Reading a minibinder interface through its substitutions

The target, a histidine-containing phosphotransfer protein from Brassicales: MDALISQLQRQFRDYTISLYQQGFLDDQFTELKKLQDDGSPDFVAEVLTLFFEDCVKLISNMARSLDKTTGAVDFSQVGASVHQLKGSSSSVGAKRVKALCVSFKEYCEAKNYEGCVRCLQQVDIEYKALKTKLQDMFNLEKQIIQAGGRVPQVDIN

The starting design, an 85-residue minibinder: SNSDDEELKRQLIRLFISLYFLFFEVLDDDDDGDDDDDEEAEEEAKAILKELRKLKEKANPKLARMTEKLEKIVEAFLEKIKENN

The site is mostly helical. The target offers a hydrophobic patch (Leu32, Leu35, Phe43, Val47, Leu50), acidic residues beside it (Asp37, Glu46, Glu53, Asp54), and a largely polar stretch from His83 to Ser91. The binder lays helix 1 across all of these, while helix 3 meets the target around Leu35 and the following loop.

All structures here are computer models, and all binding effects are predicted from them rather than measured. Each variant is compared with the parent, the best design up to that point.

The Asp28Glu variant, set against the parent, is predicted to bind about equally well. The longer acid in helix 1 keeps the salt bridge to target Lys86 and also reaches Lys98. Binder Asp30 loses its own bridge to Lys86, however, so gains and losses may cancel.

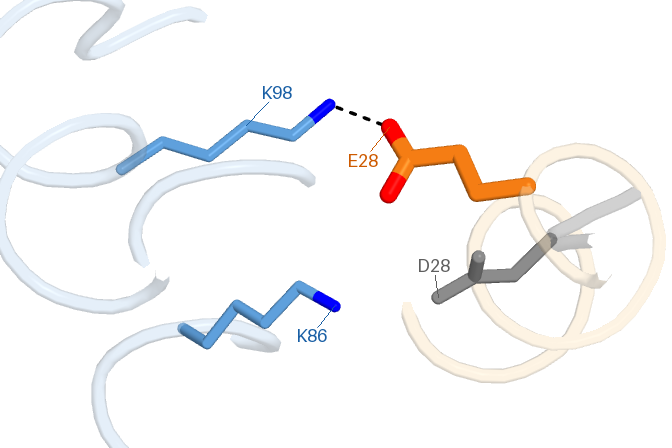
Asp28Glu near target Lys86 and Lys98, with the old side chain gray, the new one orange and target residues blue. Here and below, any dashes link polar atoms that lie close in one sampled model; the discussion ignores those that don't recur across predictions.

Together, Phe16Trp and Lys69Arg make the binder bind worse in the prediction. In the parent, Phe16 of helix 1 rests on target Leu32, Leu35 and Val47, while Lys69 of helix 3 bonds to the target's Leu35 backbone and pairs with Asp37. The variant cannot be placed reliably, so its contacts are unknown. Tryptophan may be too bulky, but either substitution could be responsible.

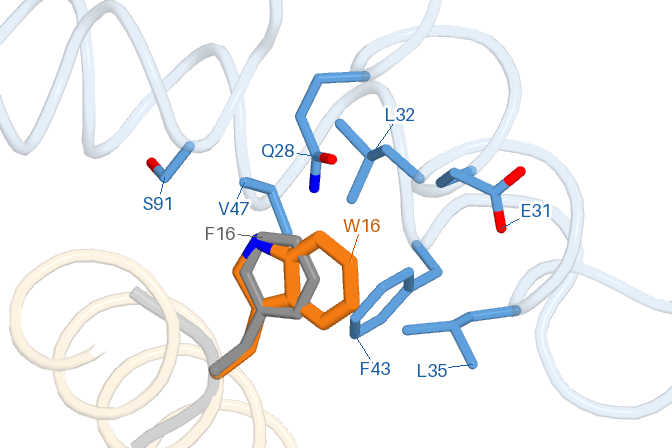
Phe16Trp among target Leu32, Leu35, Phe43 and Val47.

Variant Leu70Trp is predicted to be affinity-lowering. This helix 3 residue trades contact with target Leu35 for Phe43. Binder Met66 also leaves Leu35, and in helix 1, Ile17 loses its backbone hydrogen bond to target Ser91. Such distant changes suggest that the large ring shifts how the binder sits.

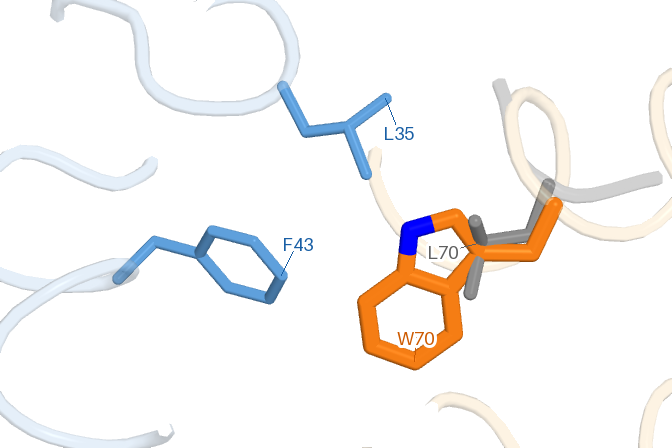
Leu70Trp beside target Leu35 and Phe43.

Incorporating Ile17Lys and Phe21Leu, both in helix 1, is expected to reduce affinity. Lys17 gains a salt bridge to target Asp54 but lacks the backbone hydrogen bond to Ser91. Phe21 lies against target His83, Gln84 and Gly87 and has its own backbone bond to Ser91, whereas leucine keeps only Gly87. The new charge pair apparently cannot repay these losses.

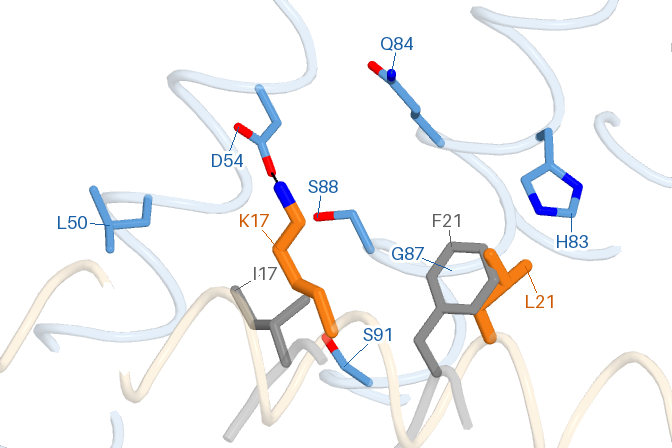
Ile17Lys and Phe21Leu with target Asp54, His83, Gln84, Gly87 and Ser91.

The variant with Phe21Arg and Lys62His is modelled as roughly equivalent to the parent. Arg21 gives up target His83 and Gln84, but keeps Gly87 and the Ser91 bond and adds a hydrogen bond to Ser88. His62, in helix 3, touches target Gly39 as lysine does. A long polar side chain seems an acceptable alternative to a ring on this serine-rich surface.

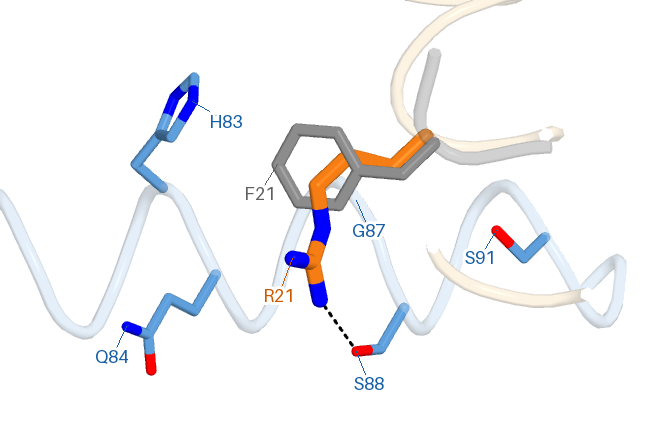
Phe21Arg near target His83, Gln84, Gly87, Ser88 and Ser91.

Met66Phe with Leu70Thr makes predicted binding far worse. Both parent residues cover target Leu35, and Met66 also meets Phe43. No trustworthy arrangement emerges for the variant. A rigid ring could crowd this patch, and threonine is more polar and less suited to a helix than leucine, but the effects cannot be separated.

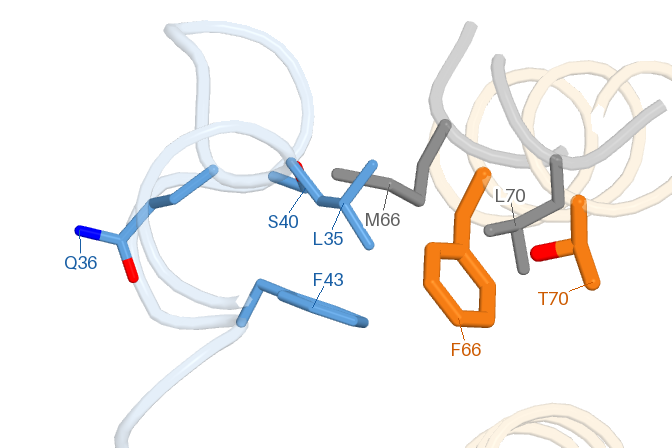
Met66Phe and Leu70Thr near target Leu35, Ser40 and Phe43.

Variant Ile13Ala is predicted to be strongly affinity-enhancing, and becomes the parent. Isoleucine at this helix 1 position touches target Glu46, Val47 and Leu50, and alanine gives up Leu50. Its neighbors, however, gain contacts: binder Arg10 with Leu50, Leu12 with Phe43, and Ile17 with Val47. The branched side chain probably holds the helix off the surface, while a methyl group lets it settle. The gain comes even though binder Lys9 loses its salt bridge to Glu46 and Leu70 leaves Leu35.

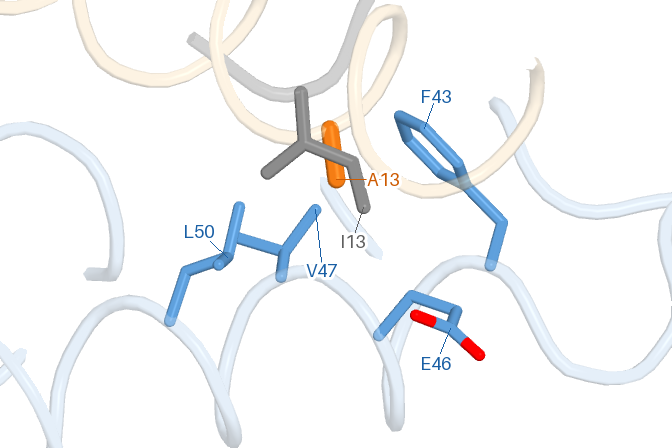
Ile13Ala facing target Phe43, Glu46, Val47 and Leu50.

Incorporating Phe16Tyr is expected to leave affinity about the same. The ring keeps target Leu32, Leu35, Phe43 and Val47, and tyrosine adds hydrogen bonds to Gln28 and the Ser91 backbone. A hydroxyl must shed water to make such bonds, which may explain why they bring no clear gain.

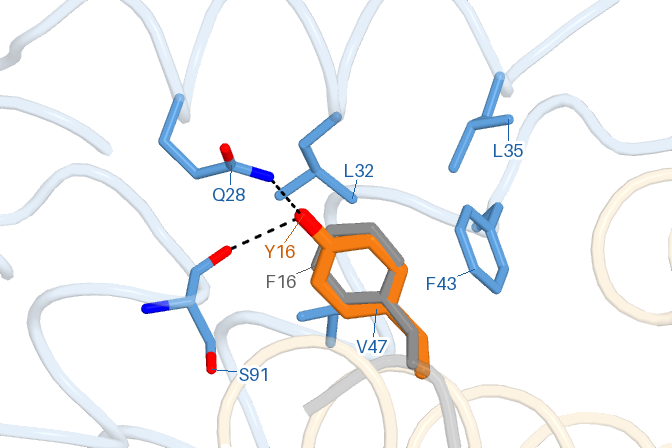
Phe16Tyr among target Gln28, Leu32, Leu35, Phe43, Val47 and Ser91.

The variant with Lys62Gly and Met66Leu is a stronger predicted binder than the parent, and both substitutions are carried forward. Gly62 only grazes target Gly39 and Ser40, while Leu66 keeps Leu35 and Phe43 and adds Ser40. Binder Lys9 now meets target Phe43 and bonds to the Pro41 backbone, although Leu12 and Phe16 ease away from Phe43. The binder may fit the target loop better, but neither substitution can be credited alone.

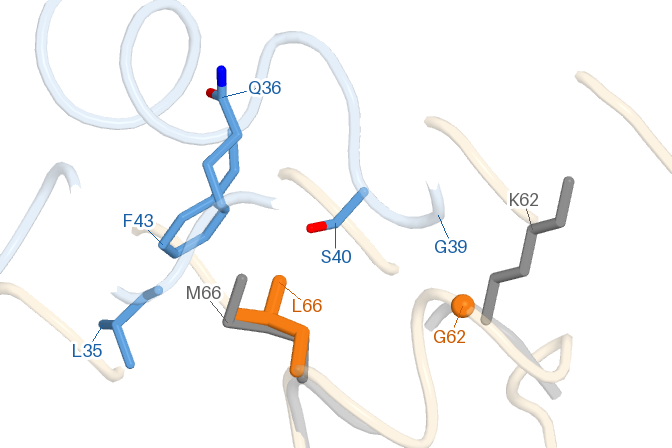
Lys62Gly and Met66Leu beside target Leu35, Gly39, Ser40 and Phe43.

On this parent, Asp28Glu makes the binder bind much the same in the model. Glutamate pairs with target Lys98 instead of Lys86, and binder Phe24 shifts from Gln28 toward Lys86 and Gly87. Either acid appears able to find a lysine partner.

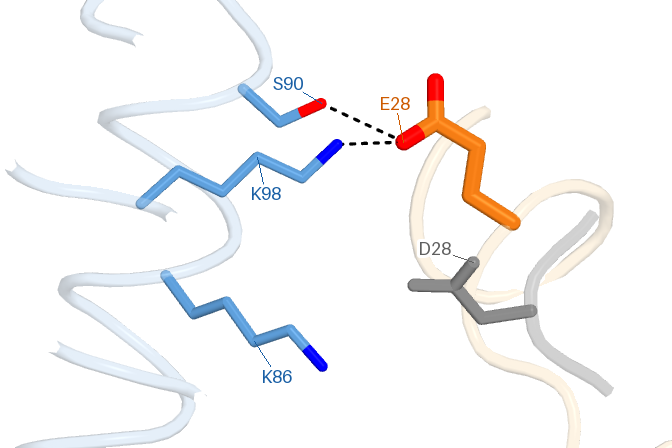
Asp28Glu near target Lys86, Ser90 and Lys98.

Variant Lys9Phe is predicted to be roughly affinity-preserving. The ring, early in helix 1, gives up the hydrogen bond to the target's Pro41 backbone, keeps Phe43 and Glu46, and adds Ser40 and Asp42. Broader packing seems to offset the lost polar contact.

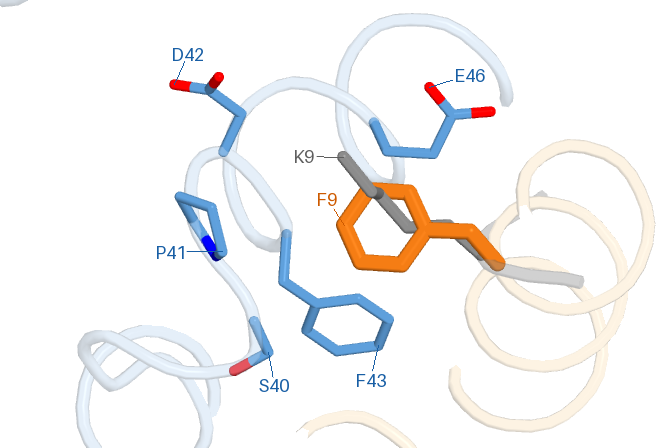
Lys9Phe against target Ser40, Pro41, Asp42, Phe43 and Glu46.

Incorporating Lys9Phe with Arg10Lys should, by the prediction, barely alter affinity. Phe9 sits as before. Arg10 lies on target Leu50 and forms salt bridges with Glu46 and Glu53, whereas lysine merely brushes Glu46 and Leu50. These bridges appear dispensable, perhaps because water competes for the charges.

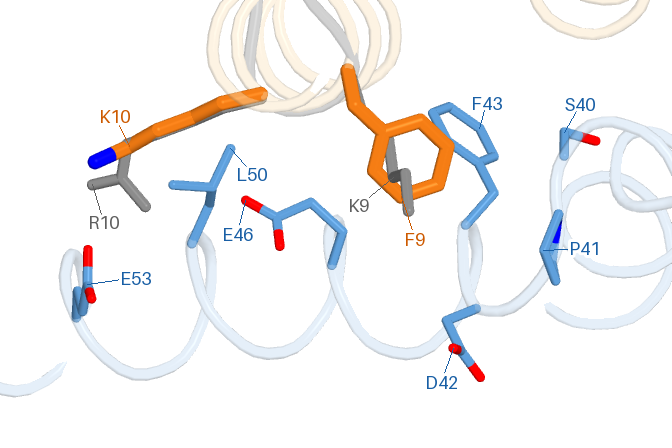
Lys9Phe and Arg10Lys near target Phe43, Glu46, Leu50 and Glu53.

The Phe16Tyr variant, set against the current parent, is computed to be about as strong a binder. Tyrosine again bonds to target Gln28 and the Ser91 backbone, and here it restores contact with Phe43. The longer contact list still yields no clear advantage.

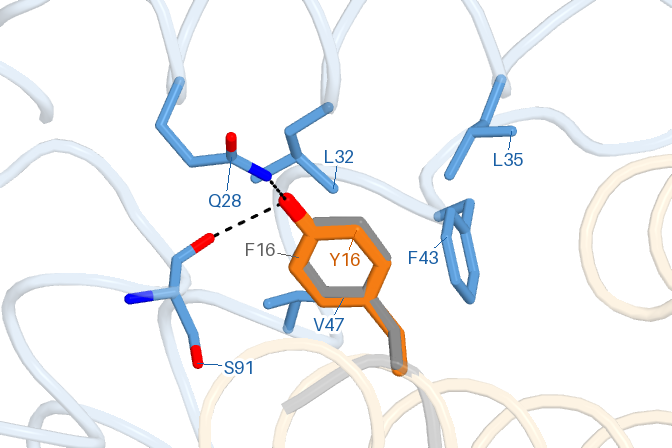
Phe16Tyr with target Gln28, Leu32, Leu35, Phe43, Val47 and Ser91.

Lys9Phe with Tyr20Ala makes the binder bind worse in the model. Phe9 repeats its earlier contacts, and since that substitution is neutral alone, Tyr20Ala is the likely cause. Tyrosine in helix 1 covers target Gln28 and Ser91, while alanine reaches only Ser91. Binder Asp28 also switches from target Lys86 to Lys98. Unlike at position 13, the lost bulk seems to be useful.

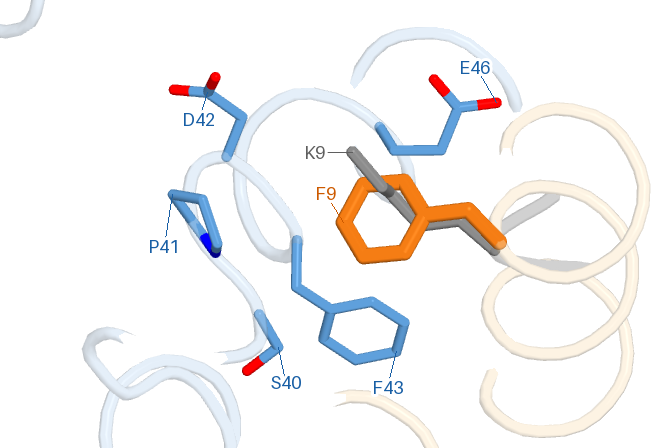
Lys9Phe beside target Ser40, Asp42, Phe43 and Glu46.

The variant with Phe21Pro and Glu25His is predicted to be affinity-lowering. Pro21 keeps only target Gly87, and His25 touches target His83 without glutamate's hydrogen bond. Binder positions 17 and 21 both lose their backbone bonds to Ser91. Proline lacks an amide hydrogen and may distort helix 1, although the histidine could also contribute.

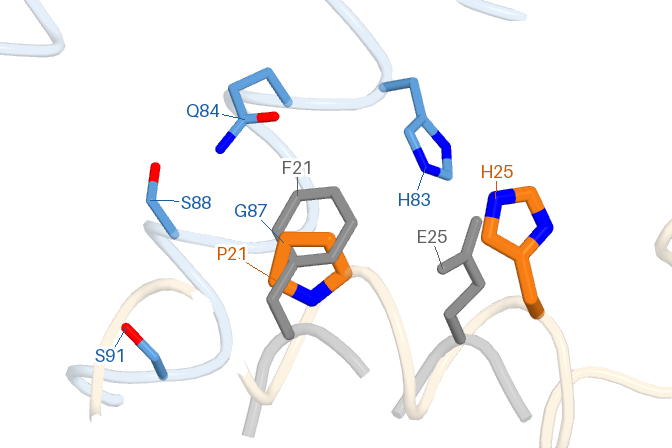
Phe21Pro and Glu25His along target His83, Gln84, Gly87 and Ser91.

Incorporating Leu12Ala and Phe16Tyr is expected to have little effect on affinity. Leucine and alanine alike make only slight contact with target Phe43, and Tyr16 repeats its bonds to Gln28 and Ser91. Binder Lys9 exchanges target Pro41 and Phe43 for a salt bridge with Asp42. Position 12 appears to be peripheral.

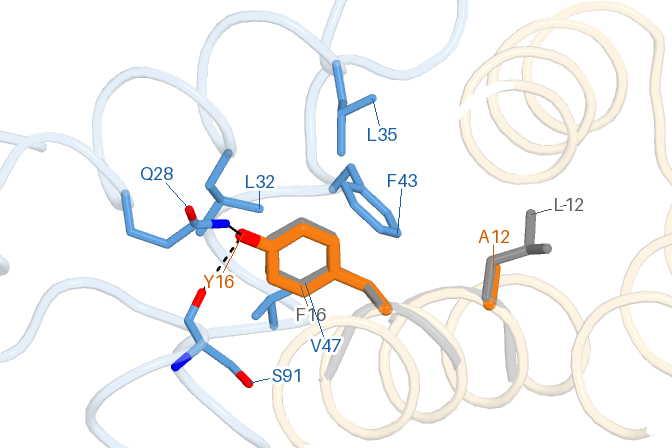
Leu12Ala and Phe16Tyr near target Gln28, Leu32, Leu35, Phe43 and Ser91.

The best design overall carries Ile13Ala, Lys62Gly and Met66Leu. Its interface is modelled with confidence, and its predicted binding is far better than that of the starting design.

Its sequence: SNSDDEELKRQLARLFISLYFLFFEVLDDDDDGDDDDDEEAEEEAKAILKELRKLKEKANPGLARLTEKLEKIVEAFLEKIKENN

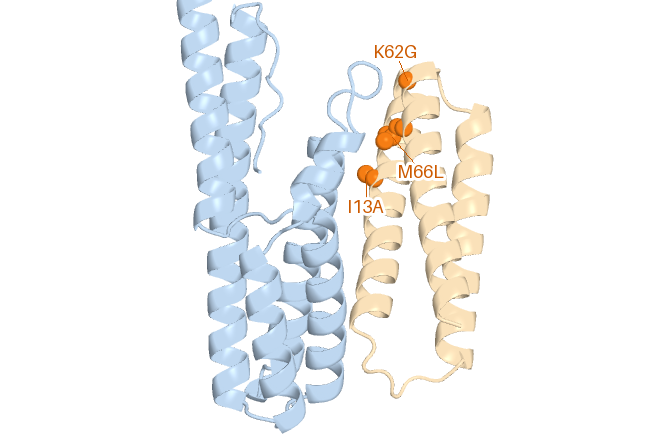
The whole final complex, with the target pale blue, the binder pale orange and the side chains that differ from the start as orange spheres.

For this target, the predictions favor a close fit of helix 1 to the hydrophobic patch. Binder position 13 does best small, facing target Glu46 and Val47. Position 16 suits phenylalanine or tyrosine against Leu32, Leu35 and Val47, and position 20 favors tyrosine over alanine beside Gln28. Ile17 and a large residue at 21, phenylalanine or arginine, preserve the backbone bonds to target Ser91, and every variant seen to lose those bonds fares worse. In helix 3, the models favor Leu66 on target Leu35 and Phe43, combined with Gly62, and retain Lys69 beside Asp37. Positions 9, 10, 12 and 28 tolerate the alternatives tried.

The predictions argue against isoleucine's bulk at 13, tryptophan at 70 and alanine at 20. They also disfavor the pairs Trp16 with Arg69, Lys17 with Leu21, Pro21 with His25, and especially Phe66 with Thr70. Across these models, the fit of the helices appears to matter more than added salt bridges or side-chain hydrogen bonds.